# Minibinder edits against an ArsR-type protein

The target is an HTH arsR-type domain-containing protein from Alphaproteobacteria.

Target sequence: MTQDELIDGLKALAHPVRLRILQTLSGVERNVGEIDDAADIGQPTLSQQLAVLRNAGLVTTRKDAKLVFYRIDEERLGAISTALGGLAGIDRAPPPPAPRKAPGVANFARLG

Starting binder, the first template: QEPEVIAALVELLLALIDELLRDGGDDERELKRLKRRVKRTRRDFNAGKATKRQSIRALFAVLLAAMAIIAARNQ

Backbone model:
Amino acid sequence: MTQDELIDGLKALAHPVRLRILQTLSGVERNVGEIDDAADIGQPTLSQQLAVLRNAGLVTTRKDAKLVFYRIDEERLGAISTALGGLAGIDRAPPPPAPRKAPGVANFARLG
Amino acid sequence: QEPEVIAALVELLLALIDELLRDGGDDERELKRLKRRVKRTRRDFNAGKATKRQSIRALFAVLLAAMAIIAARNQ
Repeated sequence: MTQDELIDGLKALAHPVRLRILQTLSGVERNVGEIDDAADIGQPTLSQQLAVLRNAGLVTTRKDAKLVFYRIDEERLGAISTALGGLAGIDRAPPPPAPRKAPGVANFARLG
Repeated sequence: QEPEVIAALVELLLALIDELLRDGGDDERELKRLKRRVKRTRRDFNAGKATKRQSIRALFAVLLAAMAIIAARNQ
């Protein structure tokens, strides 16, 4: 990952609404209506911020019938995390910020 | 440009901490402390008192502390 790509990714993450969207997509795919139900953002802001995330490569889409489903691009976020760890002299990076997880999600220690 | 990585990471952390402060909780004091650490890290780097690597490492530690707060809120 180039330094410019890292900076662009960090800038795309550095927005409260975009962080809220990413939290709703943690571990799941959602269409626009489901994201709005979970994050309570409203239109046109939700569509505008989803476009910023997609253009930054932080989310990808899948079409299913008439619906567009969004998911986190885990390869892109992994690359950002790895690049930060490398610059810090640490070869392991945290997951991307997900500030508003649903209750109960914190039991992931059973899986690791 | 390496200084831009630090600036982008500072922006991310300030946005994250401010969002957590808006949501409220009994971790307000810790979040304000983390915010001060971010600002101090930026200041020390800009003043030449810390290397780029030291600064990114310090900001990374703040990110980990913020993630721990998020995890604690979800329990």

All structures and effects on binding here are computed predictions, not measurements.

## Target R20 and the L87–G89 turn

What the binder's E19->R edit does to predicted binding, relative to the template, is reduce it. On binder helix 1, E19 forms a salt bridge with target R20. Arginine would turn that attraction into repulsion, which may be why the variant cannot be placed reliably on the target. The template keeps E19.

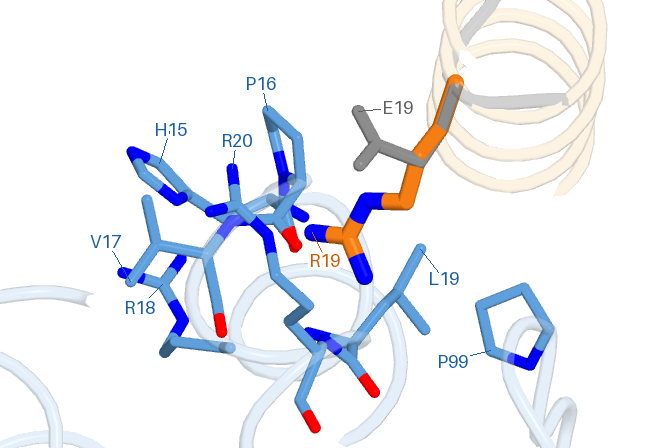
E19->R laid onto the template's pose near target P16, L19 and R20, with the old side chain gray, the new one orange and target residues blue. The close-ups each come from a single predicted structure, whose polar contacts are dashed; a bond that most other predictions lack is treated as absent in the text.

With R53->Y, on binder helix 3, binding is expected to decrease relative to the template. Binder R53 only grazes target L87, A88 and G89, yet the tyrosine variant has no dependable binding position. Such light contacts do not explain the loss. R53 stays.

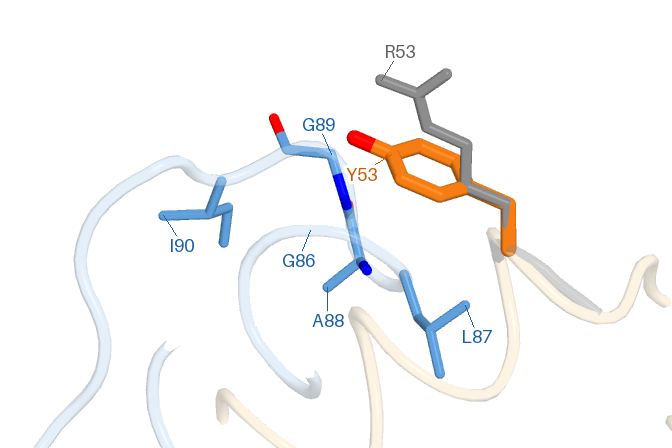
R53->Y overlaid on the template's pose beside target L87, A88 and G89.

The I56->E + R57->W pair on helix 3 reduces modelled affinity. Binder I56 rests against target L87 and A88, while binder R57 hydrogen-bonds to the backbone of that same alanine. The variant's placement is uncertain. A charge on a nonpolar patch or a lost hydrogen bond could each be responsible, and neither edit is kept.

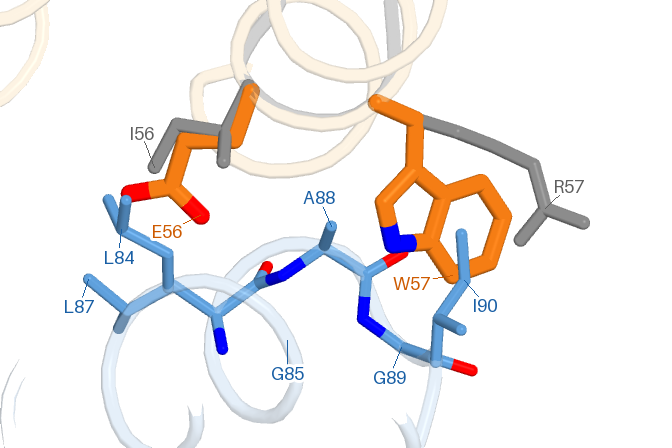
I56->E + R57->W in the template's pose, with target L84, L87, A88 and G89.

## The N-terminal turns of helix 1

Introduced into the template, L9->K is a predicted setback for binding. Binder L9 makes a hydrophobic contact with target L84, and with lysine no convincing complex emerges. The likely cost is stripping water from a charged group to set it among leucines. The edit is dropped.

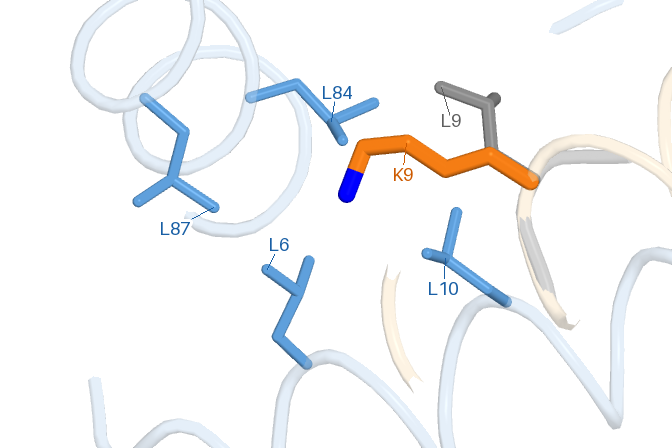
L9->K overlaid on the template's pose among target L6, L10, L84 and L87.

A8->S is a computed loss for binding. The methyl group of binder A8 lies against target L10, whereas the serine variant finds no clear seat. Serine is hardly larger, so the probable problem is a hydroxyl facing a side chain that cannot hydrogen-bond with it. A8 stays.

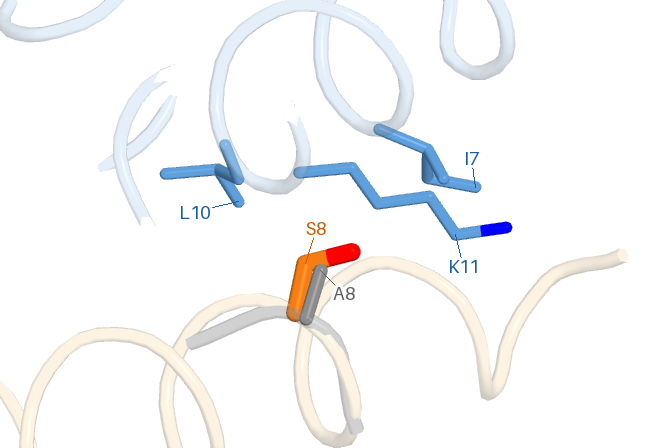
A8->S in the template's pose, next to target I7, L10 and K11.

What E4->R does to predicted binding is weaken it. Binder E4 leans on target I7, and the arginine variant's position is unresolved. That contact alone does not explain a charge preference, though repulsion from target K11, a helical turn beyond I7, could contribute. The template retains E4.

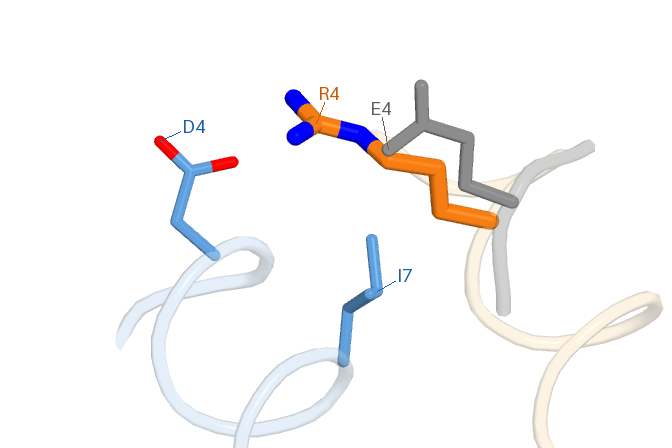
E4->R laid onto the template's pose near target D4 and I7.

## The nonpolar face of helix 3

Once I56->M is made, binding is expected to fall below the template's. Binder I56 contacts target L87 and A88, but no trustworthy arrangement appears with methionine. Both side chains are nonpolar, which suggests that the longer, more flexible one fits this spot less well. The edit is set aside.

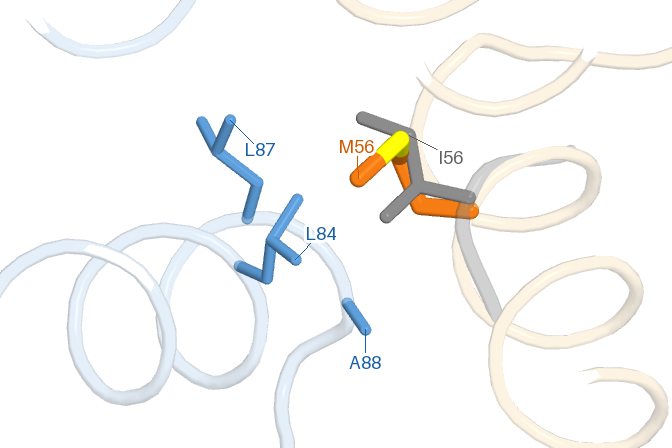
I56->M in the template's pose beside target L84, L87 and A88.

The M67->I substitution lowers predicted affinity. Binder M67 reaches target P97, in a proline-rich stretch, while the variant has no well-defined bound position. Isoleucine branches close to the backbone and may lack the reach and flexibility this contact needs. M67 remains.

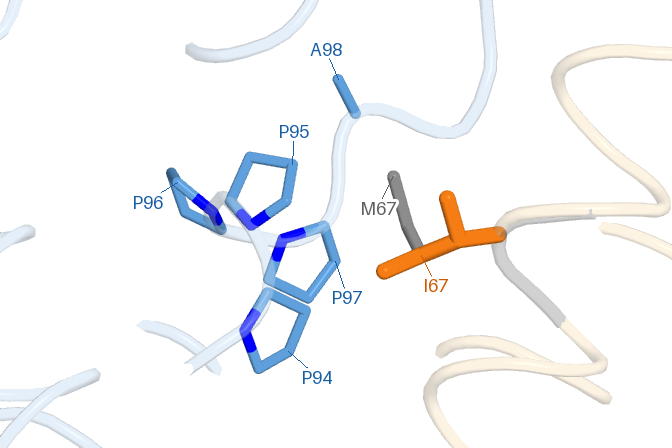
M67->I overlaid on the template's pose along target P94 to A98.

Introduced into the template, L63->V is a setback for modelled binding. Binder L63 also meets target P97, and with valine the docking becomes doubtful. Valine is shorter and less favorable in a helix, so either reduced contact or a less stable helix could account for the result. L63 stays.

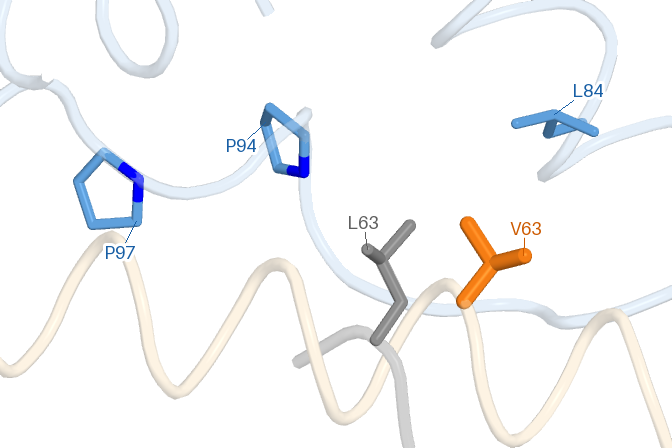
L63->V with target L84, P94 and P97.

I56->L + F60->L is a predicted loss for binding. In the template, I56 covers target L87 and A88, and the binder's F60 ring spans target L84, I90 and P94. The variant cannot be positioned with confidence. Losing the broad ring may leave a gap, but the changed branching at position 56 could matter too. Neither edit is carried forward.

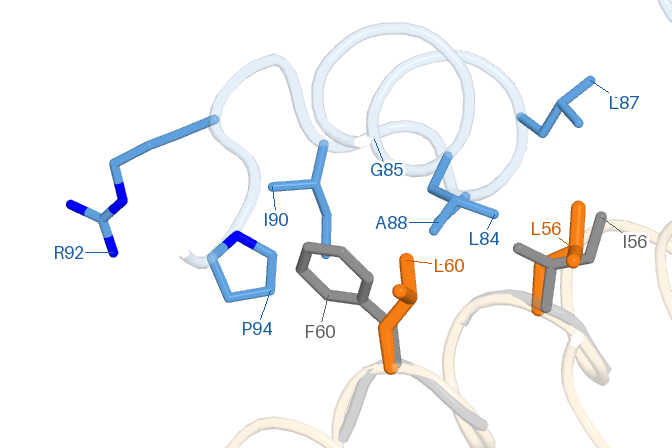
I56->L + F60->L in the template's pose, with target L84, L87, A88, I90 and P94.

## The middle of helix 1

What L12->F does to predicted binding, relative to the template, is improve it. Binder L12 touches target L13, A14 and L19. Phenylalanine keeps target L13 and A14, gives up L19, and reaches L10 and P97. The larger, flat side chain seems to fill this nonpolar surface more completely. This variant becomes the template.

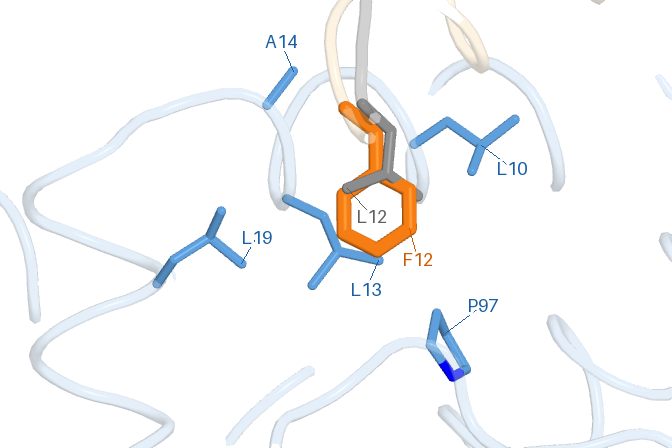
L12->F among target L10, L13, A14, L19 and P97.

With F12->A + E19->M, binding is expected to decrease relative to the new template. Alanine removes the ring that lies across target L10, L13, A14 and P97, and methionine cannot form the salt bridge with target R20. No reliable complex results. Either loss could be enough, and the template keeps both F12 and E19.

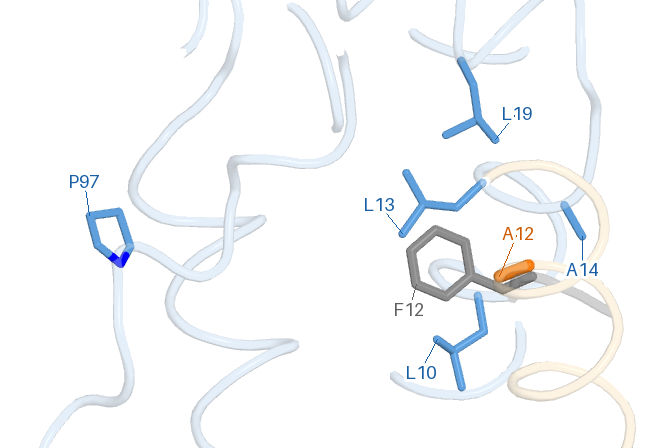
F12->A with target L10, L13, A14 and P97.

The F12->R + R22->L pair sharply reduces predicted affinity. Binder R22 sits close to the likewise positive target R20, so leucine should remove a repulsion. Arginine at binder position 12, however, brings a charge to the nonpolar patch around target L10 and L13, and the variant's placement is unclear. That charge is a plausible cause, but R22->L is not tested alone. Both edits are dropped.

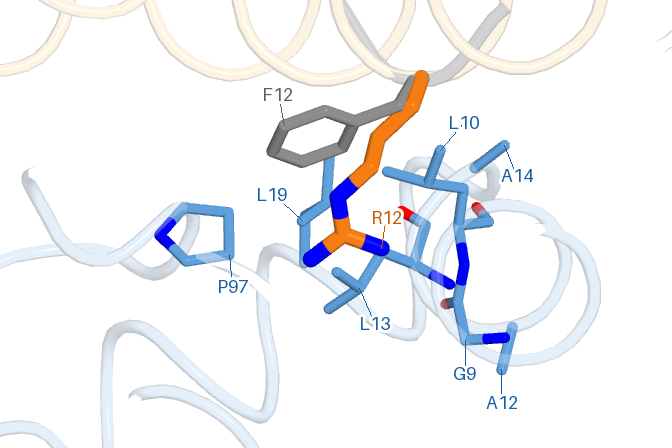
F12->R laid onto the template's pose near target L10, L13, A14 and L19.

Introduced into the template, E11->I + F12->L is a large setback for computed binding. Binder E11 only brushes target A14, while binder F12 spreads over target L10, L13, A14 and P97. The variant has no credible bound arrangement. Returning to leucine presumably gives back the ring's advantage, and replacing the glutamate may add a cost of its own. The template is unchanged.

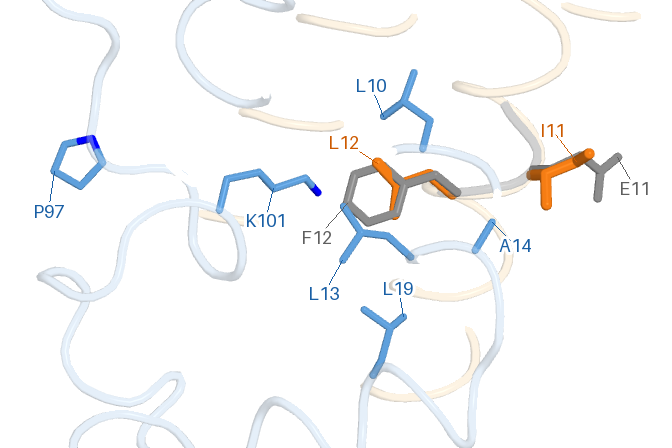
E11->I + F12->L with target L10, L13, A14, P97 and K101.

## Around target L84 and L87

L9->F, on binder helix 1, is a large predicted gain for binding. In the current template, L9 lies against target L10 and L84. Phenylalanine keeps only the contact with target L84, while elsewhere binder M67 gains one with target F108. The local contacts do not explain so large an effect; the ring may fill the space better and help seat helix 3. This variant, carrying F9 and F12, becomes the template.

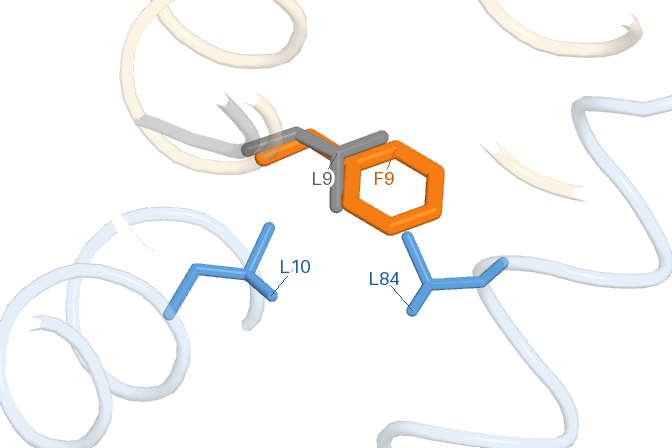
L9->F beside target L10 and L84.

What F9->A + F12->Y does to modelled binding is reduce it greatly. Binder F9 rests on target L84, but alanine holds no steady contact. Binder F12 covers target L10, L13 and A14, but tyrosine only skims L10, and the binder shifts on the target. A cavity at position 9 and a poorly accommodated hydroxyl at position 12 are both plausible, and this variant cannot separate them. Both phenylalanines stay.

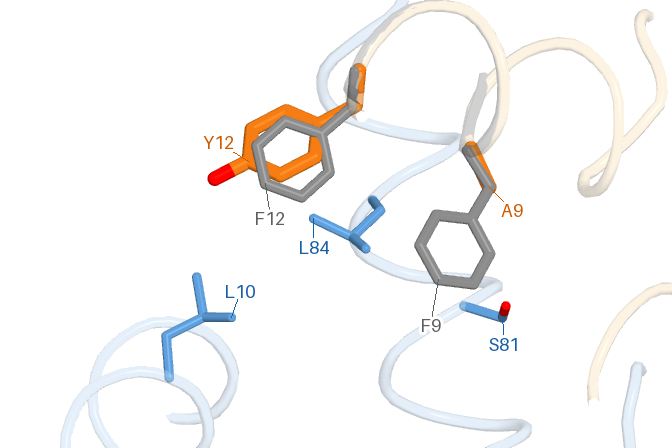
F9->A + F12->Y, with the template laid onto the variant's pose, near target L10, S81 and L84.

Once I56->A + L64->R is made on helix 3, binding is expected to increase relative to the template. Binder A56 keeps isoleucine's contacts with target L87 and A88. Binder position 64 stays peripheral, with leucine grazing target P95 and P96 and arginine grazing target I90. Elsewhere, binder V5 gains contact with target L6 and L87, and binder E19 with target P16, while binder F12 loses target A14. A smaller residue at 56 may let the helices settle closer to the target, though neither edit can be credited alone. Both are carried forward.

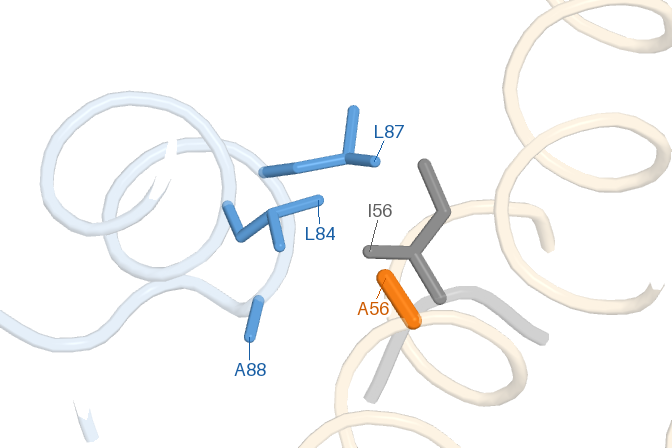
I56->A with target L84, L87 and A88.

## The whole interface

The best design overall carries L9->F + L12->F + I56->A + L64->R. It is predicted to bind far better than the start, and its interface is modelled with confidence.

Final binder: QEPEVIAAFVEFLLALIDELLRDGGDDERELKRLKRRVKRTRRDFNAGKATKRQSARALFAVLRAAMAIIAARNQ

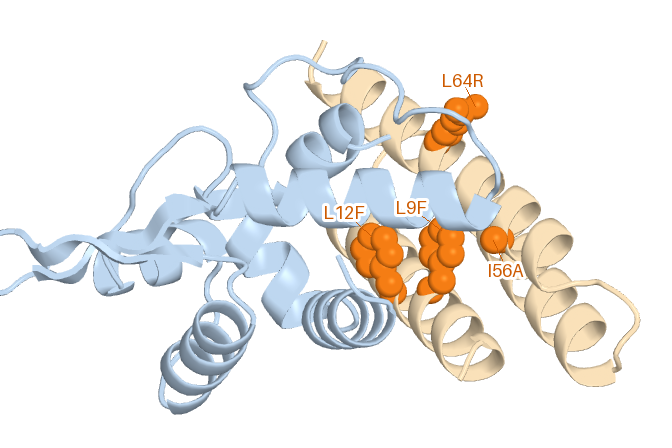
The final complex, with the target pale blue, the binder pale orange and the side chains that differ from the start as orange spheres.

The predictions favor a nonpolar stripe on binder helix 1, built around phenylalanine at position 9, against target L84, and at position 12, against target L10 and L13. Each outperforms leucine as a single edit. Small nonpolar residues continue the stripe, with binder V5 on target L6, I7 and L87, and binder A8 on target L10. Glutamates are favored at its ends, where the final model pairs binder E4 with target K11 and binder E19 with target R20.

On helix 3, the favored design sets a compact A56 against target L87 and A88, an aromatic F60 across target L84, G85, A88 and I90, and a flexible M67 against target F108 and A109. Binder R53 hydrogen-bonds to the backbone of target L87. The support for A56, F60 and R64 comes only from paired edits, so it is less direct.

The predictions disfavor charged or very small side chains at binder positions 9 and 12, although only L9->K is tested alone. They also argue against a hydroxyl at 8, positive charge at 4 or 19, tyrosine at 53, methionine at 56, and branching near the backbone at 63 or 67.